Substitutions in an antibody Fv against a DUF982 domain-containing protein

The target is a DUF982 domain-containing protein from the Rhizobium/Agrobacterium group: MIIVLMIAEANHAIAPLKIEWGSFETLSTVEGLARCLIDQWPADCTTDAYVTALMVCAAVLTGGDEDTAEDARAAFVDAAHEVGLSVSPDDDFI

The starting Fv, with heavy (HC) and light (LC) chains each numbered sequentially: VH: EVQLQQSGAELVRPGASVKLSCTASGFTLTDNPIHWVKQRPEQGLEWIGRIIPVVGRTEYDPSFQGKATITADTSSNTAYLELSSLTSEDTAVYYCTRSDYRKRQPMDYWGQGTSVTVSS VL: DIQMTQSPASLSASVGETVTITCRASGNVRKYLAWYQQKQGKSPQLLVYNANNLADGVPSRFSGSGSGTQYSLKINSLQPEDFGSYYCQHTYSAPSQTFGGGTKLEVK

Co-folded model of the target and the binder:
């Protein structure tokens, strides 16, 4: 996977998200968002919002200037909501 | 300055396969999804499928599953469409195009098209 | 799995007239809808994205509108260069990004 190339840790943190499917984990980095999109997304449930979330994550992880970790988080939430997958902020992760 | 340059016209026999190429310039192939679109003579546009080169994921319209194979070579900045078991129904112009994920995926730049003619 | 129904299939109009082309989606596409122009012998070109945003360089006489399942492309004061074919496309869901059947706009 091209996403797994050299990744700088700085600026990849996100406000935490709890997913209510798959591993039920809290996602706290853009790397976590990307892995969820690749490994835990329903295989027959791809939308253009899903593709957008993948592309924004990839742009952040490869060091692009135009997309931020916050953009990746927002795109992930949008993709989840379009297919009825439940996500929420994780207040317990503070 | 964004361009998609497609390979030249193909004349092929029924039952053969053909592999078409689409080389990007003015952007890196991994920056955008790349799509293939079919247009038979005097007909409309048919979406074949796409590749998301940064993750290597492909998706196809069900009617092209088993007919079309989309690949990409990021080192040469080139996407490919392979069509197998050709019949007269595959005679068409084939376009490659990219979509802009920041604008909800419109196809903003198109290749010039490659004509494929299947003749017996 | 969303199907696009585009109408009319063909349309004759004179220079200076205003025309409207419509697309109906079999399900809600949430304004993820694009319009393309294809002149004879040429590749398609993007006109409108997100239902109502004009692509760069597109004249303001073109406009897109709609929401939900119903969308329209309007061309005010037709110019000679506007004749050709027009296609809508939803960009909402995979596995298919479905084009409408097209509208051929011809000079009367």

Every structure and outcome here is a computed view of the interface, and none is a laboratory measurement.

1. Arginine in place of HC Pro33 (CDR-H1), with leucine in place of HC Tyr101 (CDR-H3), is predicted to diminish binding sharply against the reference, the best design so far and initially the starting Fv. The proline only grazes target Val51 and Met55, while the tyrosine lies against target Thr52, Met55 and Val56 and hydrogen-bonds to Asp67. The variant has no reliable pose, and either substitution could be responsible.

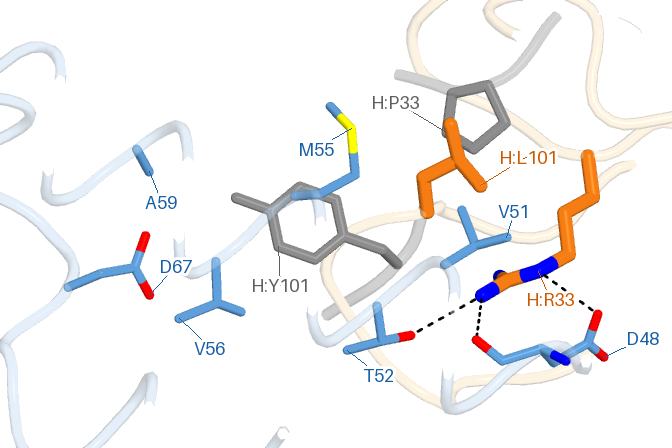
HC Pro33 to arginine and Tyr101 to leucine near target Val51, Met55 and Asp67, with old side chains gray, new ones orange and target residues blue. Throughout, dashed lines are the polar contacts of just the one model drawn; the description keeps to bonds found in a majority of the models.

2. Tyrosine in place of HC Thr30 (CDR-H1) and arginine in place of HC Tyr101 are together predicted to diminish binding greatly. Thr30 only brushes target Ile2 and Met55. A charge may sit badly on the largely nonpolar patch that Tyr101 covers, but the pose is uncertain and the two effects cannot be separated.

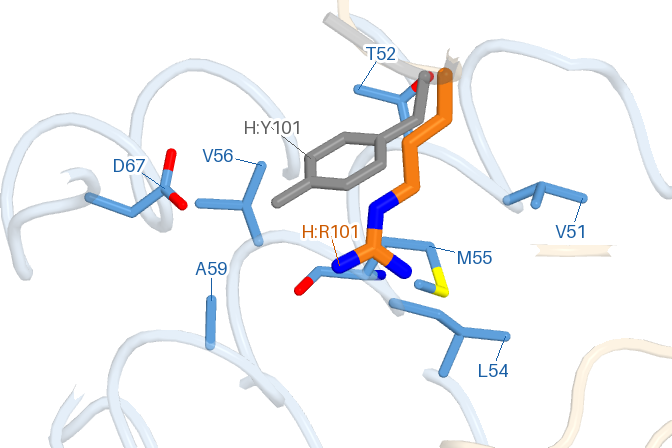
HC Tyr101 to arginine, overlaid on the reference pose, near target Thr52, Met55 and Val56.

3. With leucine in place of HC Arg57 (CDR-H2), the substitution is predicted to diminish binding. The arginine rests against target Tyr50 and hydrogen-bonds to it. Leucine cannot make that bond, which may matter in this background, though no dependable pose emerges to confirm it.

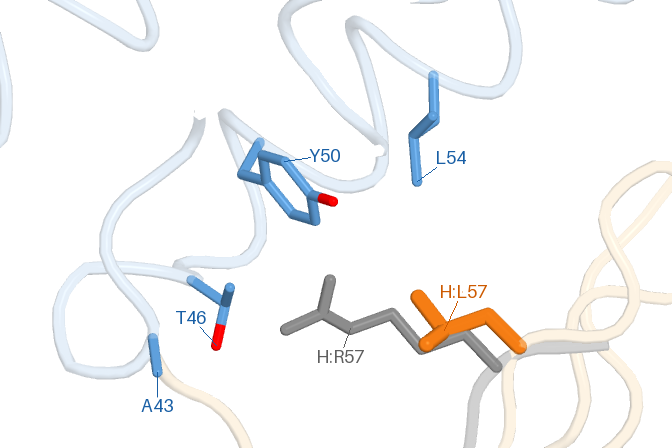
HC Arg57 to leucine near target Tyr50 and Leu54.

4. Tryptophan in place of HC Val55 (CDR-H2) is predicted to boost binding greatly. Valine reaches only target Ile3 and Leu54. Tryptophan keeps both, extends to target Leu5, Ala34, Ile38, Cys57, Ala58 and Leu61, and hydrogen-bonds to the Leu54 backbone. The indole seems to fill a hydrophobic pocket between helices while satisfying its ring NH. This becomes the reference.

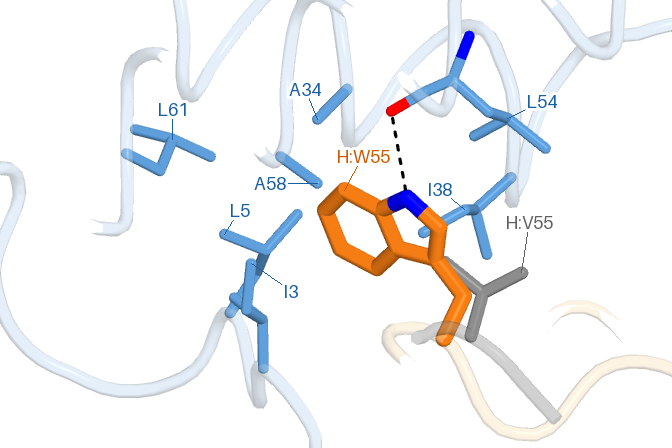
HC Val55 to tryptophan among target Ala34, Ile38, Leu54, Ala58 and Leu61.

5. Phenylalanine in place of HC Ile52 (CDR-H2) leaves predicted binding about the same. The ring keeps isoleucine's contact with target Val51 and adds Leu54 and Met55. Nearby, HC Arg104 meets target Asp48 and HC Gln105 meets target Val51, but HC Glu59 loses its hydrogen bond to target Thr46. The gains and the loss may cancel, and isoleucine stays.

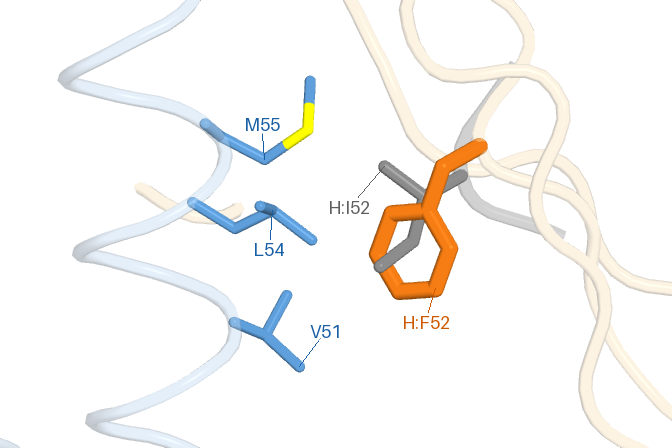
HC Ile52 to phenylalanine beside target Val51, Leu54 and Met55.

6. Valine in place of HC Trp55, with aspartate in place of neighboring Gly56, is predicted to diminish binding. Valine touches only target Leu54, and neither residue at 56 engages the target consistently. HC Arg57 gains packing on target Tyr50, and LC Tyr92 a hydrogen bond to target Glu82. Given step 4, the vacated pocket is the likely cost, though aspartate's share is unknown.

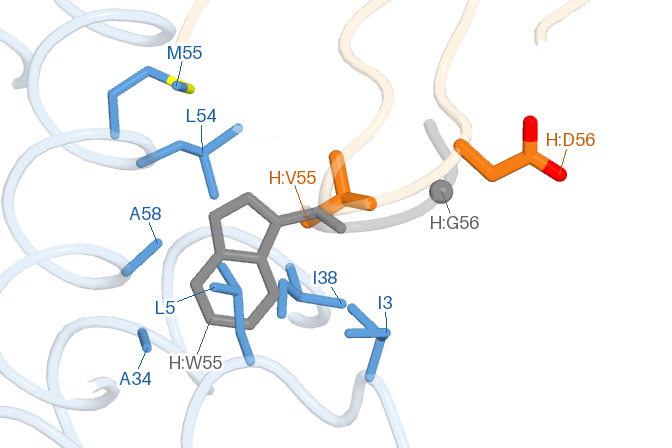
HC Trp55 to valine and Gly56 to aspartate near target Ile38, Leu54 and Ala58.

7. Putting lysine in place of HC Arg50 (CDR-H2) is predicted to diminish binding. Both form a salt bridge with target Asp48, so the contacts do not explain the drop. Arginine's flat, branched guanidinium may offer a fit that charge alone cannot.

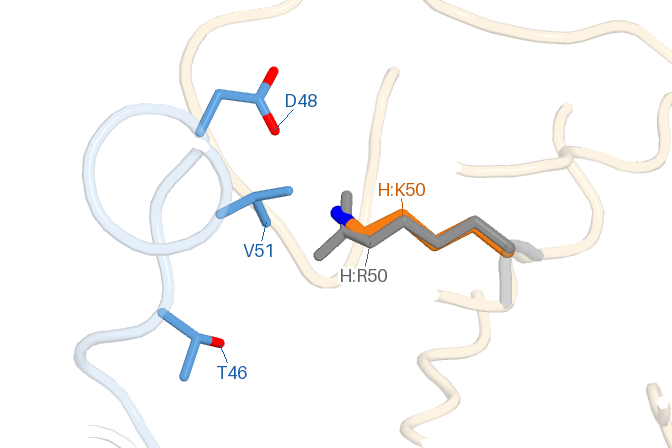
HC Arg50 to lysine beside target Asp48 and Val51.

8. Serine in place of HC Arg57 makes little difference to predicted binding and is not adopted. The hydrogen bond to target Tyr50 goes, and serine finds no lasting contact. With HC Trp55 present, that bond appears dispensable.

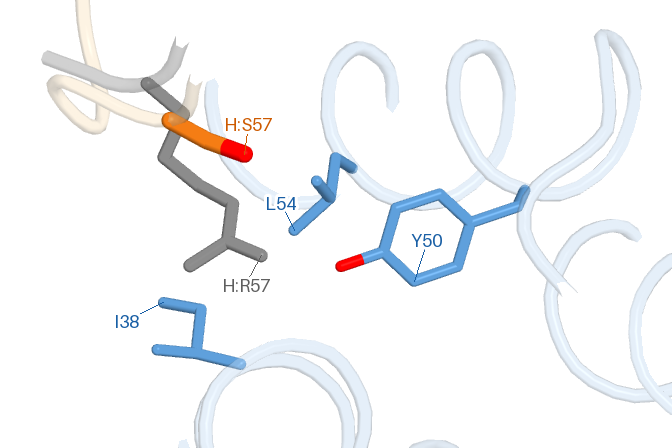
HC Arg57 to serine near target Ile38, Tyr50 and Leu54.

9. Asparagine in place of HC Ile52 is predicted to diminish binding severely. Isoleucine sits against target Val51, whereas the variant cannot be placed reliably. Since phenylalanine is tolerated, the position probably needs nonpolar character more than an exact shape.

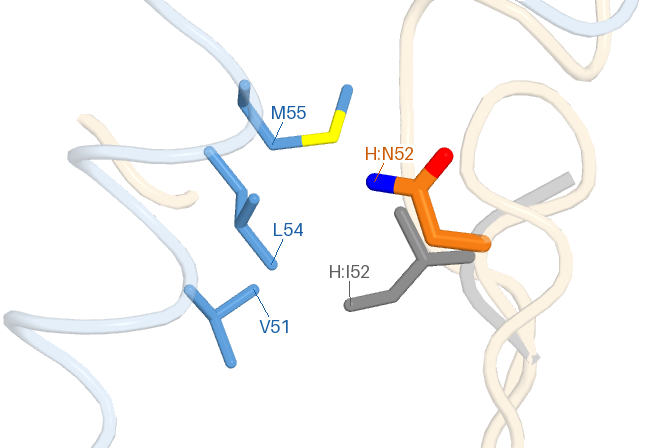
HC Ile52 to asparagine, overlaid on the reference pose, near target Val51, Leu54 and Met55.

10. Glycine in place of HC Tyr101 is likewise predicted to diminish binding sharply. In the reference, the tyrosine covers target Thr52, Met55 and Val56 and makes a backbone hydrogen bond to Thr52. No convincing pose remains with glycine, which removes the ring and may loosen the loop. This step ties a loss to position 101 alone.

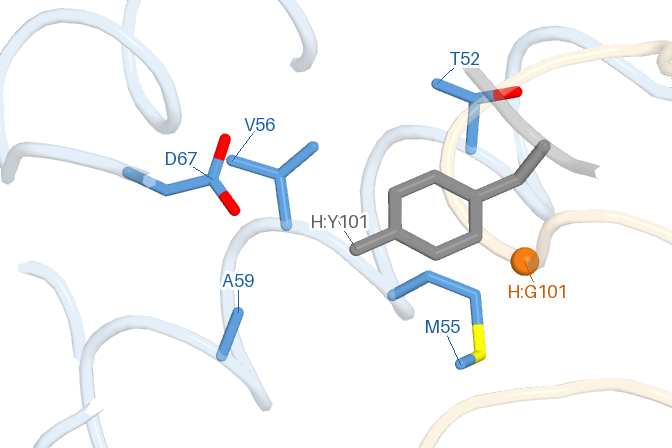
HC Tyr101 to glycine, overlaid on the reference pose, near target Thr52, Met55 and Val56.

11. With alanine in place of HC Gly56, predicted binding is essentially unchanged. Neither holds a contact with the target, so there seems to be room for a methyl group but no reward. A hydrogen bond from LC Tyr32 to target Glu82 disappears without evident cost. Glycine stays.

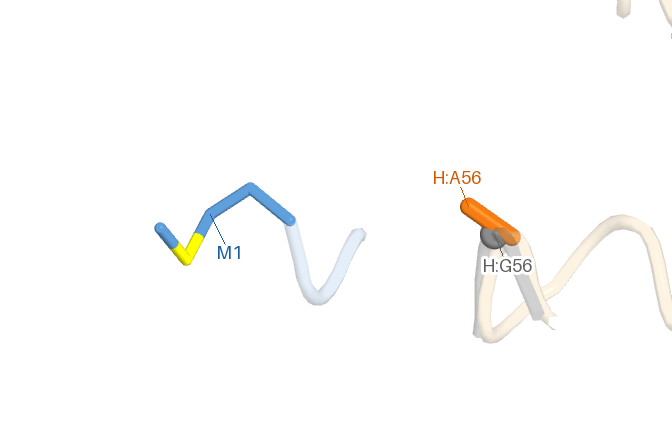
HC Gly56 to alanine near target Met1.

12. Tyrosine in place of HC Pro53 and threonine in place of HC Val54, both in CDR-H2, are predicted to diminish binding greatly. Pro53 skims target Ile2. Val54 contacts target Ile3, Met55 and Ala58, and its backbone hydrogen-bonds to that of Ile3. Losing the proline could reshape the loop, or threonine's hydroxyl could be unwelcome among nonpolar neighbors. Without a trustworthy pose, both remain guesses.

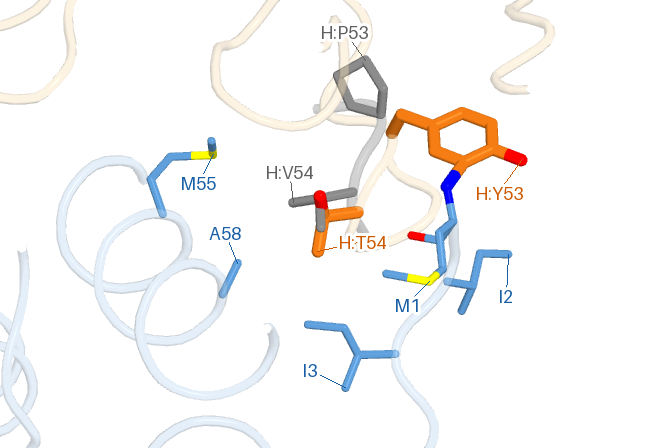
HC Pro53 to tyrosine and Val54 to threonine near target Ile2, Ile3, Met55 and Ala58.

13. Combining histidine in place of HC Ile52 with valine in place of HC Tyr101 is predicted to diminish binding severely. The original pair covers target Val51, Thr52, Met55 and Val56, and the variant's placement is unresolved. More polarity at 52 and less bulk at 101 echo steps 9 and 10, so either could suffice.

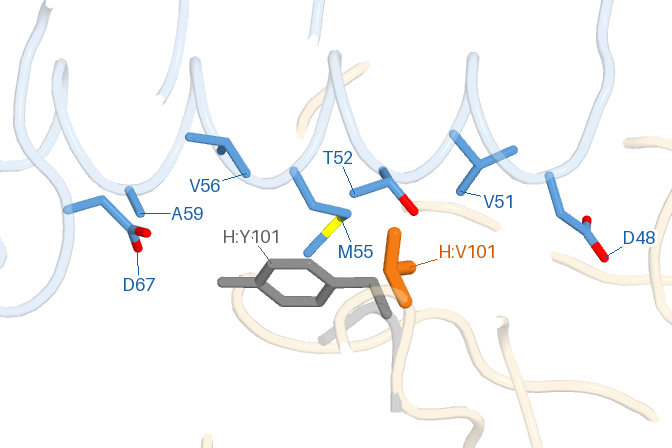
HC Tyr101 to valine, overlaid on the reference pose, near target Thr52, Met55 and Val56.

14. Asparagine in place of HC Gln105 (CDR-H3), with glycine in place of LC Ala94 (CDR-L3), is predicted to boost binding. Glutamine simply leans on target Asp48, while the shorter amide also hydrogen-bonds to Asp48, including its backbone, and to target Thr52. Gly94, like alanine, only brushes target Thr46 and Thr47, now with Asp44 too, and HC Arg57 picks up target Ile38. The new bonds are a plausible cause, but neither substitution is tested alone. Both enter the reference.

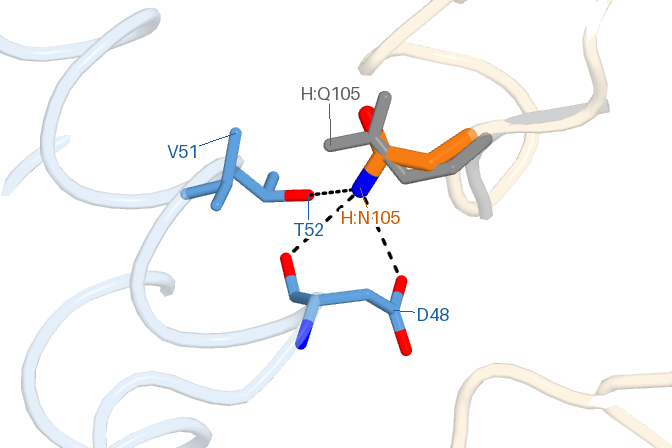
HC Gln105 to asparagine beside target Asp48, Val51 and Thr52.

15. Leucine in place of HC Arg57, the substitution from step 3, is now predicted to boost binding and joins the reference. It gives up the hydrogen bond to target Tyr50, keeps the contact with Ile38 and adds Leu54. HC Trp55 touches those same two residues, so leucine probably extends a hydrophobic cluster that the starting Fv lacks. A substitution's value can depend on its background.

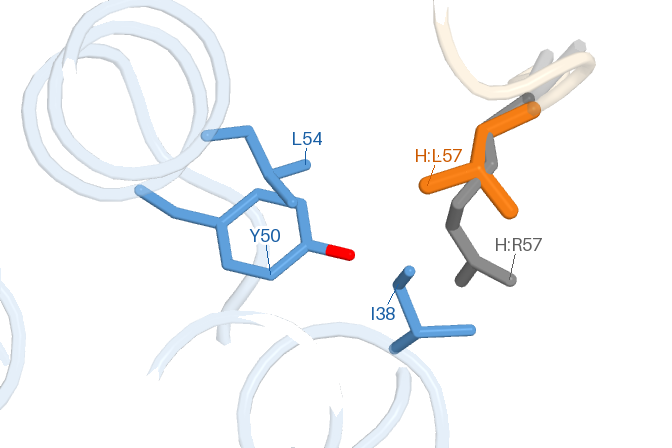
HC Arg57 to leucine near target Ile38, Tyr50 and Leu54.

16. Phenylalanine in place of LC Tyr92 (CDR-L3) has no appreciable effect on predicted binding. Either ring lies against target Glu82, suggesting that the hydroxyl matters little. HC Arg102 gains packing against target Glu66, to no clear benefit, and tyrosine stays.

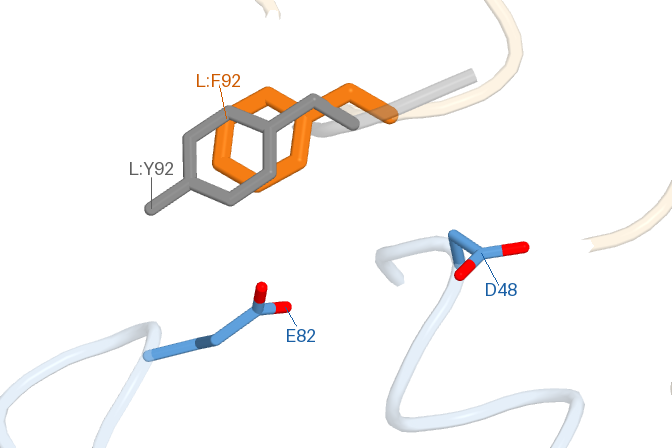
LC Tyr92 to phenylalanine with target Asp48 and Glu82.

17. Restoring valine in place of HC Trp55 and glutamine in place of HC Asn105 is predicted to diminish binding greatly. This removes both the indole in the pocket around target Ile38 and Leu54 and the amide bonded to target Asp48, and no credible pose is left. The loss agrees with steps 4 and 14 but cannot be divided between the two positions.

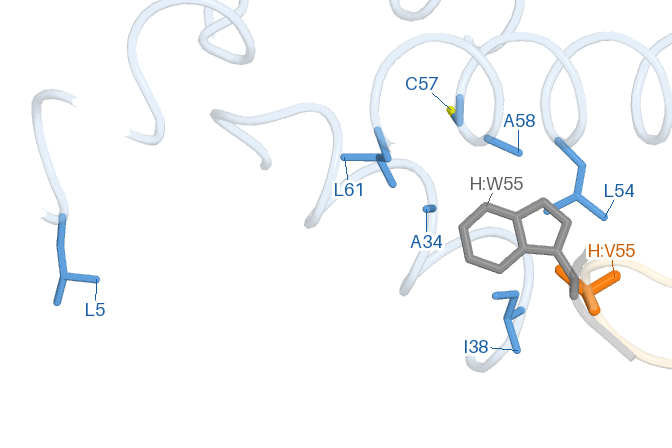
HC Trp55 to valine among target Ile38, Leu54, Ala58 and Leu61.

18. Serine in place of LC Pro95 (CDR-L3) leaves predicted binding roughly level. Proline's faint contact with target Asp44 and Thr46 is lost. Target Glu82 gains a salt bridge from LC Arg30 and a hydrogen bond from LC Tyr92, apparently worth little at this edge of the interface. Proline stays.

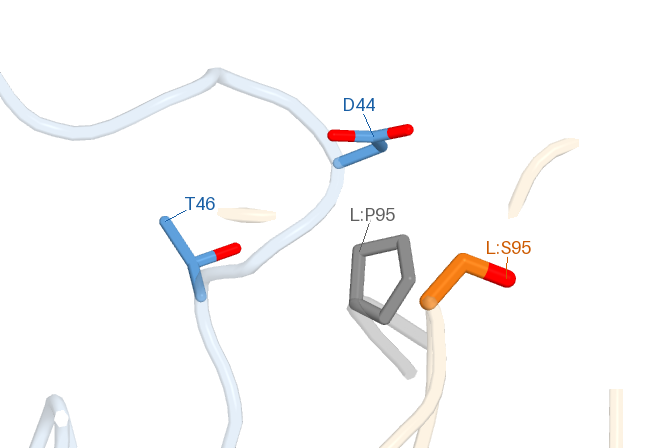
LC Pro95 to serine near target Asp44 and Thr46.

The best design is the reference from step 15, carrying HC Trp55, Leu57 and Asn105 and LC Gly94. Its modelled interface is confident, and it is predicted to bind far better than the starting Fv.

Final sequence: VH: EVQLQQSGAELVRPGASVKLSCTASGFTLTDNPIHWVKQRPEQGLEWIGRIIPVWGLTEYDPSFQGKATITADTSSNTAYLELSSLTSEDTAVYYCTRSDYRKRNPMDYWGQGTSVTVSS VL: DIQMTQSPASLSASVGETVTITCRASGNVRKYLAWYQQKQGKSPQLLVYNANNLADGVPSRFSGSGSGTQYSLKINSLQPEDFGSYYCQHTYSGPSQTFGGGTKLEVK

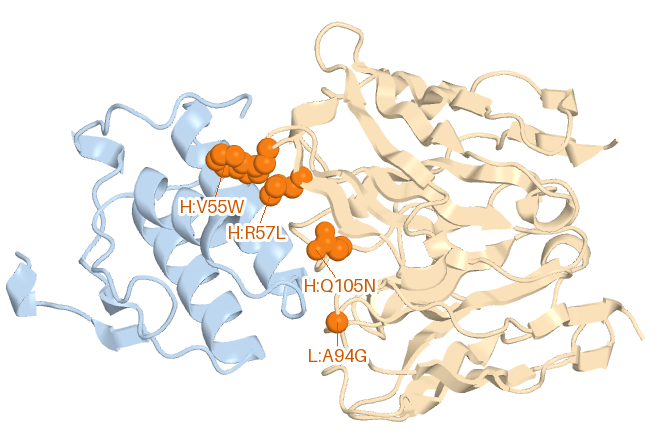
The final complex, with the target pale blue, the binder pale orange and side chains that differ from the start as orange spheres.

The predictions favor a binder that covers the target's hydrophobic helical surface, chiefly with its heavy chain. Tryptophan suits HC 55, filling the pocket lined by target Ala34, Ile38, Leu54, Cys57, Ala58 and Leu61. Leucine at HC 57 adds to this, but is favored only with the other retained substitutions present. HC 52 calls for a nonpolar side chain against target Val51, and HC 101 for keeping tyrosine over target Thr52, Met55 and Val56.

At the polar rim, the predictions favor asparagine at HC 105 beside target Asp48, tested together with LC Gly94, and arginine over lysine at HC 50, although in the final model that arginine's contact is with target Val51. HC Arg102 pairs with target Glu66 and Asp67, and HC Glu59 with target Thr46, but neither is varied. The predictions argue against shrinking HC Trp55 or Tyr101, making HC 52 polar, or replacing HC Pro53 and Val54 together, and show little reward for extra contacts with target Glu82.